Substitutions in a minibinder against an Occultella PKD domain-containing protein

The target is a PKD domain-containing protein from Occultella, or possibly one domain of it.

Target sequence: MLLEGGGVGMKIKNDGQDEEAVEPPAEAVTVTVTDFQRLLLVGSEINLQPQGEWTLVNVDTIVFTDGAAQEFSTTVLDLPVEVRATPVEFTWDFGDGSQPLVTTDAGAGYPDHTLTHVYSTAETVEITLTTSWVGEFRINGIGPWLPVNGVATTVTVSDPLRVETADTNLVP

Starting binder sequence: LYHRMKFPDGNKFLIAKDVKIYGASKKDDYLDLIVKEEDFEKYKELNGKGVEVEKIDKHTVRIKKQ

Modelled complex:
């Protein structure tokens, strides 16, 4: 028999061959969504253009944020763990009772802007930006990134934004 | 000819005619407008007509009362 598994290749010398190292299972270190949220995710910034605390009824208010990932280092069970959080959804509540804007687009400033809102009533509002994040982690600085189960959220609230009307007339 | 924009607090700002405004913000003594860069020349013509006009960034003109 021989072959086999055998002797020289066969049976493979169970005692004489150096076996390949057994990798400890990655599941010994697991990052949960609760741990993910507690890693001090910074809420997405709220940018308006023009920047300021005032806007006009019936004129676009341009909004945008930064779509960049965040990276953290921490220790779990005495092992160094790197975590990467990637934004995957933005929800804009414009504070005027309108339907929130849900998008995967971080937006941009003029002239490349893609996200706007038009206020129809003079009032003071606060804009709320909710970001959904997905995470990946890597143990000991090596190996592939592994997914974190679940979605974390952050909430950013703007300073008060005053929405005003203006009268416009032609003058010589 | 020009347009005059009047706010409820009594503030008035001279603005260029026939220019699309892509965004606006204000403070007590100035008005910021997002406009096309090609329209800045129309806003520069307002300078000294009761307002001071400044380009504060690539796409923003600031109009101040004198």
């Amino acid at each position: 028999m021989l072959l086999e598994g055998g002797g020289v290749g066969m049976k493979i010398k169970n005692d004489g061959q150096d076996e390949e190292a057994v990798e400890p299972p990655a599941e010994a270190v697991t990052v949960t969504v609760t741990d993910f949220q507690r890693l001090l995710l910074v809420g997405s910034e709220i940018n308006l253009q023009p920047q300021g605390e005032w806007t006009l009824v019936n004129v676009d208010t341009i909004v945008f944020t930064d779509g960049a990932a965040q990276e953290f280092s921490t220790t779990v069970l005495d092992l160094p763990v790197e975590v990467r959080a990637t934004p995957v959804e933005f929800t804009w509540d414009f504070g005027d009772g309108s339907q929130p804007l849900v998008t995967t687009d971080a937006g941009a400033g003029y002239p490349d802007h893609t996200l706007t809102h038009v206020y129809s009533t003079a009032e003071t509002v606060e804009i709320t930006l909710t970001t959904s994040w997905v995470g990946e982690f890597r143990i000991n600085g090596i190996g592939p990134w592994l997914p974190v189960n679940g979605v974390a959220t952050t909430v950013t609230v703007s300073d008060p934004l005053r929405v005003e009307t203006a009268d416009t007339n032609l003058v010589p | 000819l020009y347009h005059r924009m009047k706010f409820p607090d009594g503030n008035k700002f001279l603005i260029a005619k026939d220019v699309k405004i892509y965004g606006a913000s204000k403070k007590d003594d100035y008005l910021d407008l997002i406009v096309k860069e090609e329209d800045f020349e129309k806003y520069k013509e307002l300078n000294g007509k009761g307002v001071e006009v400044e380009k504060i960034d690539k796409h923003t003109v600031r109009i101040k009362k004198q």

All structures and changes in binding described here are computed, and none is measured.

1. The first variant makes S25→Y in the binder's third strand, where the serine rests against target P50 and hydrogen bonds to the backbone of target W54. The substitution is predicted to be strongly deleterious, and the starting design remains the incumbent. No reliable bound structure emerges. The site probably has room for a small hydroxyl group, whereas a tyrosine ring would crowd it and carry the hydroxyl beyond its partner.

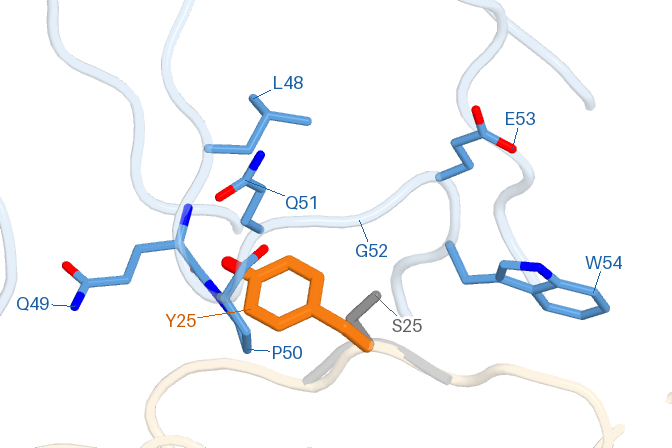
Binder S25→Y, overlaid on the earlier design's pose near target Q49, P50 and W54, with the old side chain in gray, the new one in orange and target residues in blue. Each close-up shows one of several predicted models, with close polar atoms joined by dashes; some don't hold up in repeat predictions, and the text doesn't count them.

2. K36→E reverses the charge of a binder loop residue that only grazes target Y110. This is computed to be unfavorable and is dropped. The variant cannot be placed on the target with confidence. So faint a contact explains little, though added negative charge may suit this acidic target poorly.

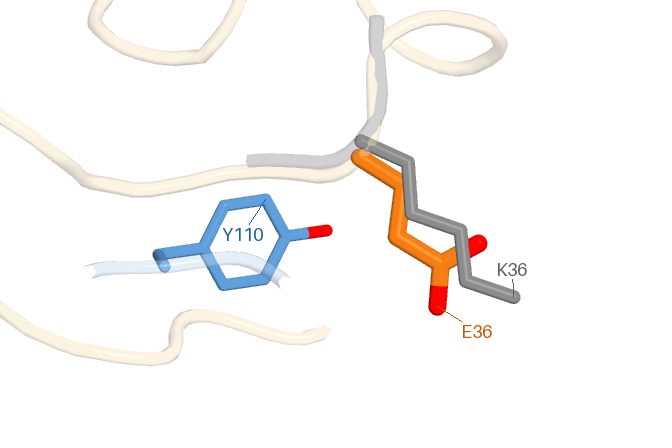
Binder K36→E beside target Y110.

3. In the binder's third strand, K26 lies against target W54, and K26→L replaces it with a branched hydrocarbon. The predicted effect is deleterious, so lysine stays. The modelled complex becomes uncertain. Hydrophobicity alone seems insufficient here: a long, positively charged side chain can lie along an indole ring while also complementing an acidic surface.

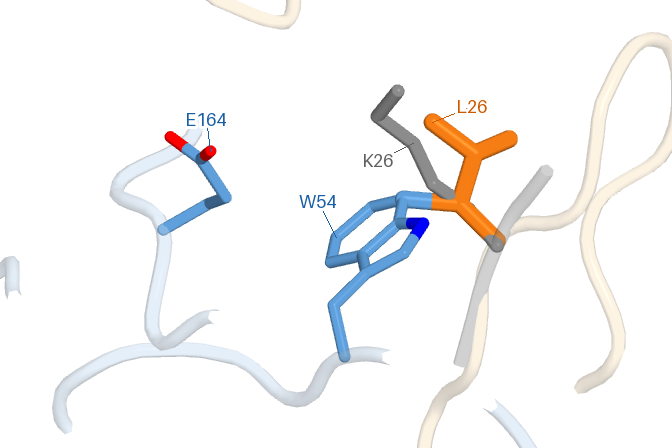
Binder K26→L with target W54 and E164.

4. R4→V alters the binder's first strand, where the arginine pairs its backbone with that of target N169 and touches target V171. It is predicted to be neutral, and the incumbent stands. Valine keeps both interactions, which suggests that strand pairing matters more here than the length or charge of the side chain.

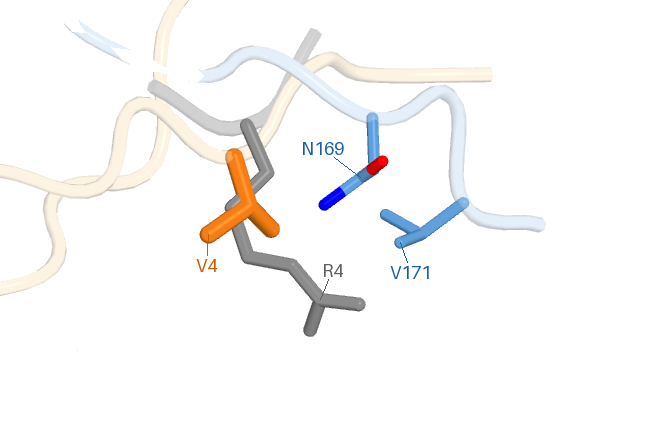
Binder R4→V opposite target N169 and V171.

5. Y22→L removes an aromatic ring from the binder's third strand, at its contact with target Y110. The variant is computed to be unfavorable and is set aside. Its position on the target is unresolved. Leucine probably cannot reproduce the broad contact that one tyrosine ring offers another.

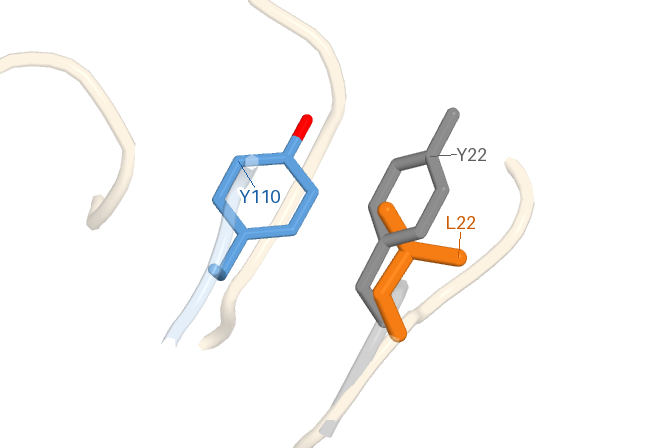
Binder Y22→L next to target Y110.

6. Binder Y2 is joined to target V171 by backbone hydrogen bonding, and this variant carries Y2→D. The change is predicted to be deleterious, and tyrosine is retained. There is no dependable model of the new contacts. Aspartate has the same backbone groups, but its low preference for strands and its negative charge may both undermine the pairing.

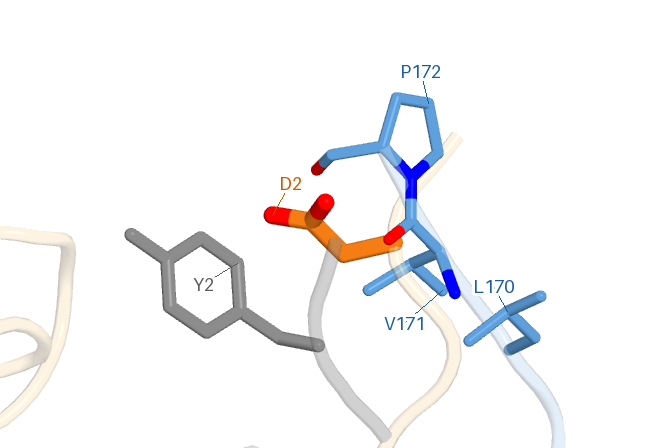
Binder Y2→D, superimposed on the earlier design's pose, with target L170, V171 and P172.

7. R4→H returns to the binder arginine that pairs with target N169 and leans on target V171. Computed binding is essentially unchanged, so arginine stays. Histidine preserves these interactions, while binder H3 shifts from target T168 to N169 and binder M5 picks up target T168. The paired strand appears able to absorb small side-chain rearrangements.

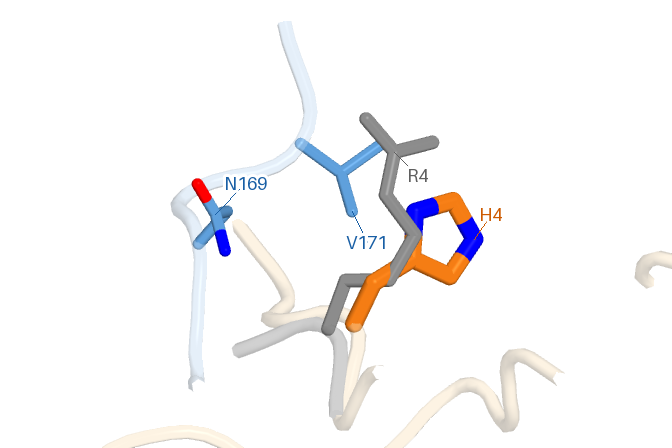
Binder R4→H alongside target N169 and V171.

8. L1→M/M5→V changes two binder residues: L1 touches target L170 and P172, and M5 sits against target L56 and A166. Together the substitutions are computed to be unfavorable, and neither is kept. The binding arrangement is no longer well defined. Valine may be too short to fill the space of methionine, but the two effects cannot be separated.

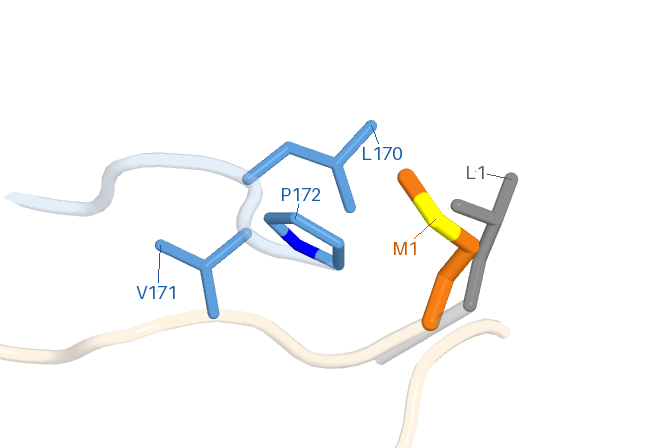
Binder L1→M near target L170, V171 and P172.

9. K6→Q removes a charge from the binder's first strand, at a residue whose backbone hydrogen bonds to that of target D167. The result is predicted to be neutral, leaving the incumbent in place. Glutamine maintains the pairing, so the lysine's charge seems to contribute little despite its acidic neighbor.

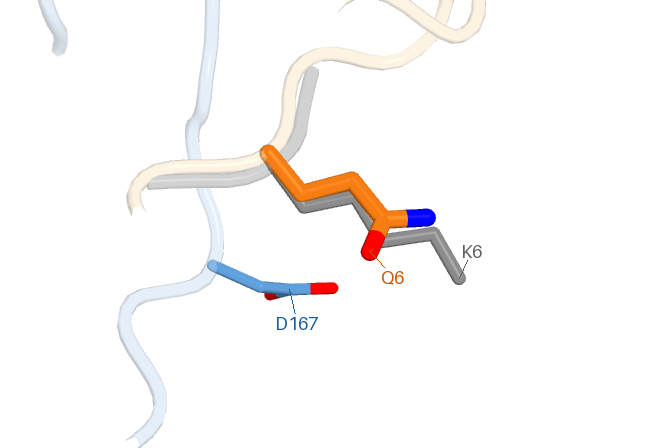
Binder K6→Q across from target D167.

10. G23→S adds a side chain in the binder's third strand, where glycine only brushes target Q49, P50, V59 and D60. This variant is predicted to be neutral and is not adopted. Serine hydrogen bonds to the backbones of target Q49 and D60 and meets target I62. The cost of stripping water from these polar groups may cancel what the new contacts provide.

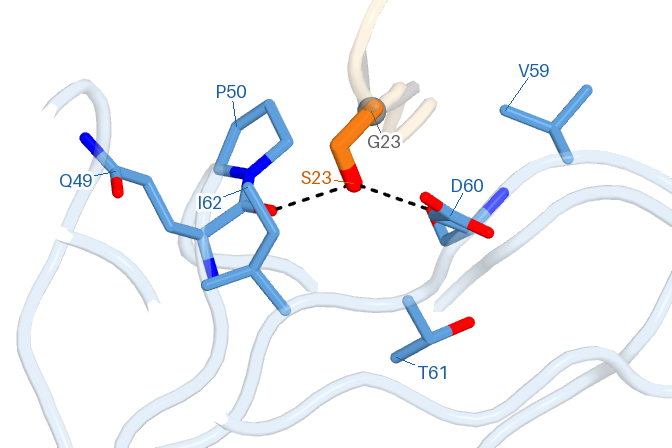
Binder G23→S among target Q49, P50, V59, D60 and I62.

11. In the binder's fourth strand, I34 nestles against target Q49, P50 and Y110. I34→T is computed to be highly unfavorable, and isoleucine remains. No trustworthy complex is obtained. Threonine retains the branched shape but is smaller and polar, so it probably leaves a hydrophobic contact poorly filled.

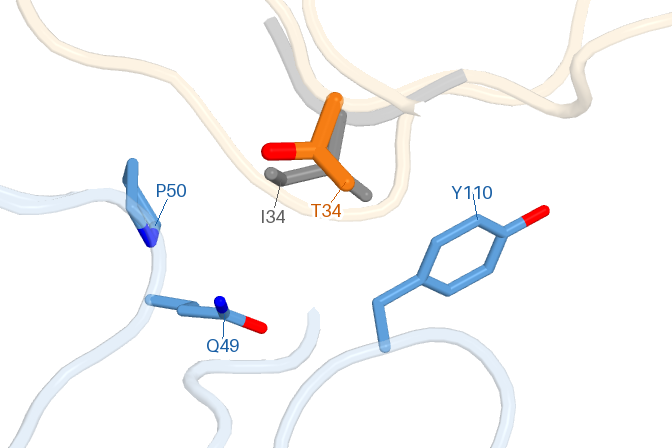
Binder I34→T with target Q49, P50 and Y110.

12. L1→Q/F7→V makes the binder's contact with target L170 and P172 more polar and shrinks the residue lying against target L56 and A166. The pair is predicted to be deleterious and is discarded. Where this variant would sit is unclear. Loss of the phenylalanine ring is a plausible cause, although the glutamine could also contribute.

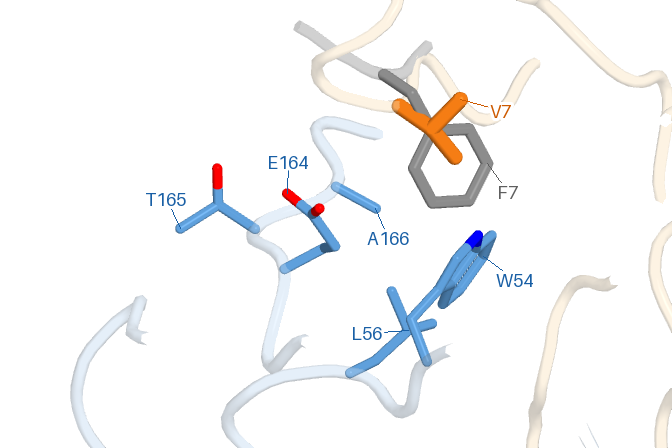
Binder F7→V near target W54, L56 and A166.

13. L1→F, on its own, enlarges the binder's first residue beside target L170 and P172. Its computed effect is neutral, and the incumbent keeps leucine. Phenylalanine holds those contacts and also reaches target V171. The chain ends may be too mobile for extra surface there to count for much.

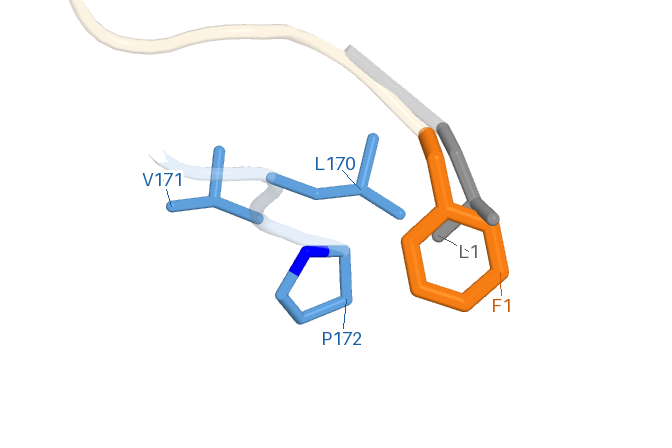
Binder L1→F beside target L170, V171 and P172.

14. L31→I moves a branch point in a residue of the binder's fourth strand that has no consistent contact with the target. The substitution is predicted to be beneficial, and this variant becomes the incumbent. Isoleucine likewise makes no lasting target contact, but binder F7 now lies against target W54 in place of L56. The benefit may be indirect, through isoleucine's preference for strands or altered packing within the binder; the contacts do not settle the cause.

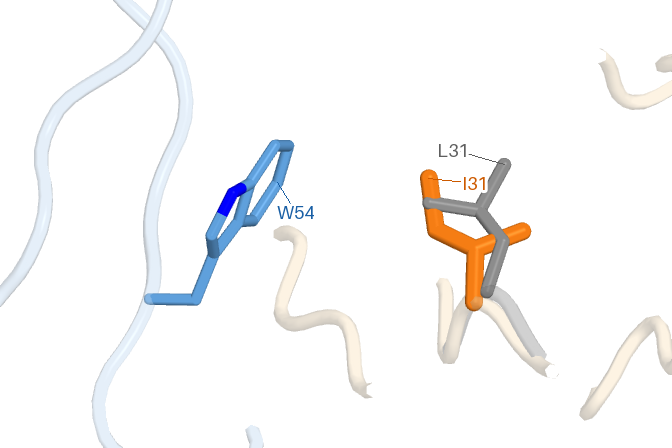
Binder L31→I, shown with target W54.

15. R4→L/P8→H is made on the incumbent carrying I31. Binder R4 pairs with target N169 and touches target V171, while the binder loop residue P8 skims target E164 and T165. The combination is computed to be neutral and is not carried forward. Leucine keeps the arginine's contacts, histidine just reaches target T165, and binder F7 regains target L56. This again fits a mainly backbone role for position 4.

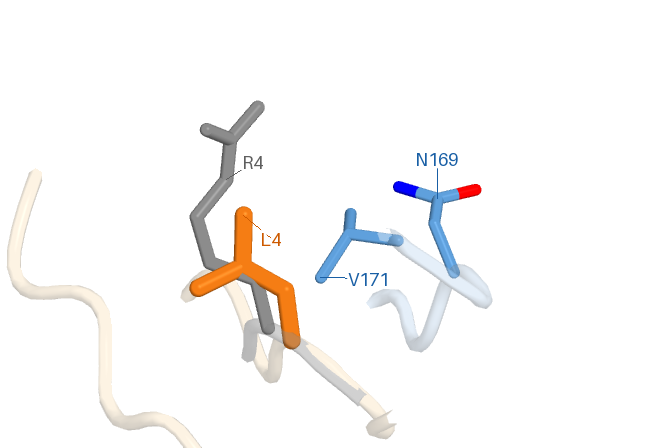
Binder R4→L facing target N169 and V171.

16. I21→L swaps isomers in a binder loop, at a residue in only marginal contact with target V59. The prediction is strongly deleterious, so isoleucine is kept. The variant has no convincing placement on the target. The original contact does not explain so large an effect; isoleucine may instead shape the loop leading into the binder's third strand.

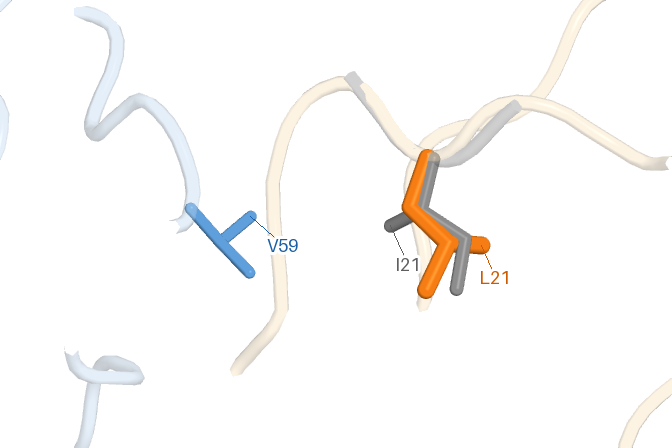
Binder I21→L near target V59.

17. D32→A trims a residue in the binder's fourth strand that abuts target P50. It is computed to be very unfavorable, and the incumbent is unchanged. The new contacts cannot be assigned reliably. Alanine may lose the fit against the proline, and the carboxylate may also help organize the binder locally, since it has no modelled salt bridge to the target.

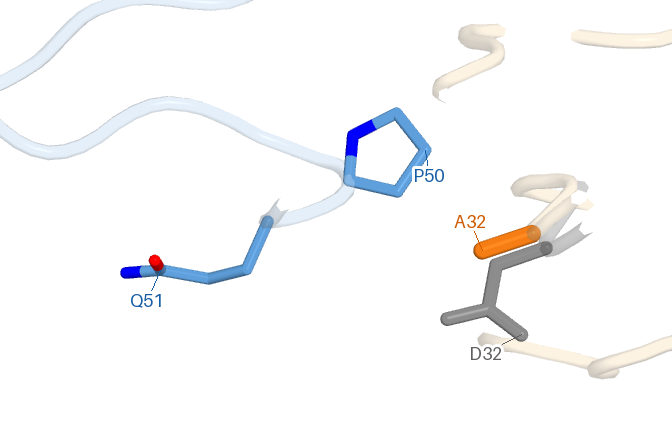
Binder D32→A with target P50 and Q51.

18. H59→Y enlarges the ring of a binder loop residue that contacts target Y110 and P111. The change is computed to be favorable and joins I31 in the new incumbent. Tyrosine has the same partners as histidine. Its larger aromatic face probably covers the target's tyrosine and proline rings more fully.

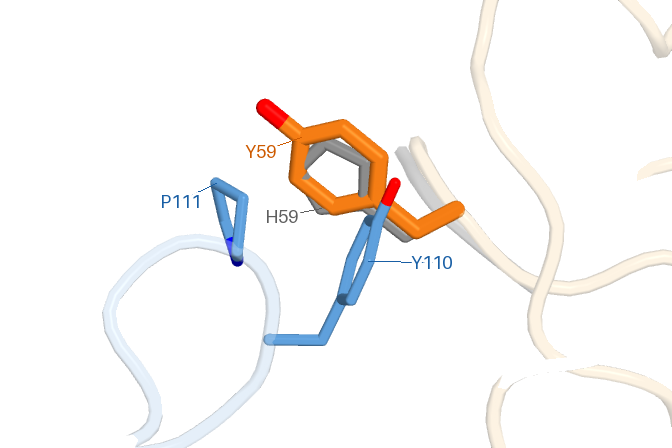
Binder H59→Y against target Y110 and P111.

19. K26→R/Y43→F changes the binder lysine lying on target W54 and a tyrosine in the binder's helix that has no persistent target contact. The pair is predicted to be strongly beneficial, and both substitutions enter the incumbent. Arginine stays against target W54 and adds a salt bridge to target E164, while F43 remains out of steady contact. A flat, charged guanidinium group plausibly suits both indole and carboxylate, but F43 could help through the binder's fold, and neither substitution is tested alone.

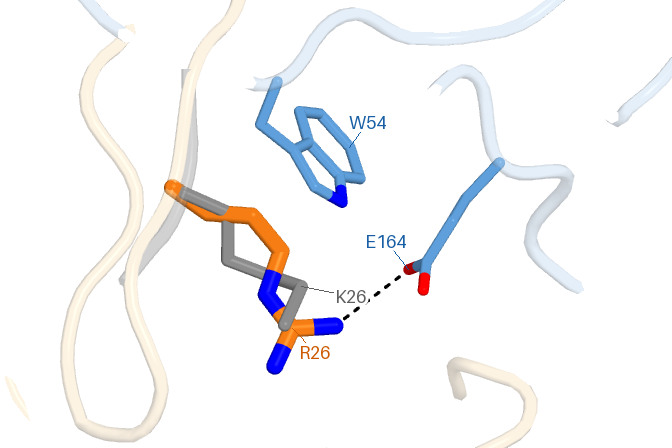
Binder K26→R with target W54 and E164.

The best design overall carries L31→I/H59→Y/K26→R/Y43→F. It is computed to be far more favorable than the starting design, and its interface is modelled with confidence.

Final binder sequence: LYHRMKFPDGNKFLIAKDVKIYGASRKDDYIDLIVKEEDFEKFKELNGKGVEVEKIDKYTVRIKKQ

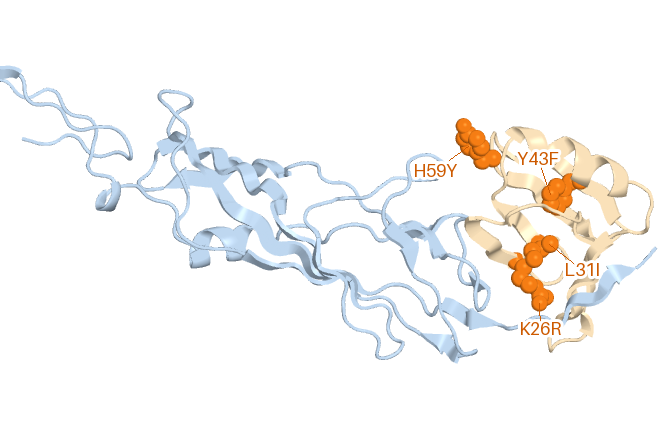
The whole final complex, with the target in pale blue, the binder in pale orange and the side chains that differ from the start as orange spheres.

The predictions favor a binder that pairs a strand with the end of the target chain, through the backbones of binder Y2, R4 and K6 and of target V171, N169 and D167. Binder position 4 accepts varied side chains and position 6 accepts glutamine, but position 2 favors tyrosine over aspartate. Binder M5 and F7 add hydrophobic contact with target L56, W54 and A166. Keeping them large appears prudent, although the evidence comes only from double substitutions.

Around target P50 and W54, the modelled preference is for a small hydrogen-bonding serine at binder position 25, aspartate at 32, hydrophobic isoleucine at 34 and a long cation at 26, where arginine also reaches target E164. Target Y110 is best served by aromatic rings at binder positions 22 and 59, with tyrosine the preferred residue among those tried. Isoleucine is favored over leucine at binder positions 21 and 31, despite little or no direct contact.

The predictions argue most strongly against a bulky ring at binder position 25, a smaller polar residue at 34, alanine at 32 and leucine at 21. They also disfavor leucine at 22 or 26 and new negative charge at 2 or 36. Added contacts alone, as at binder positions 1 and 23, do not ensure better predicted binding.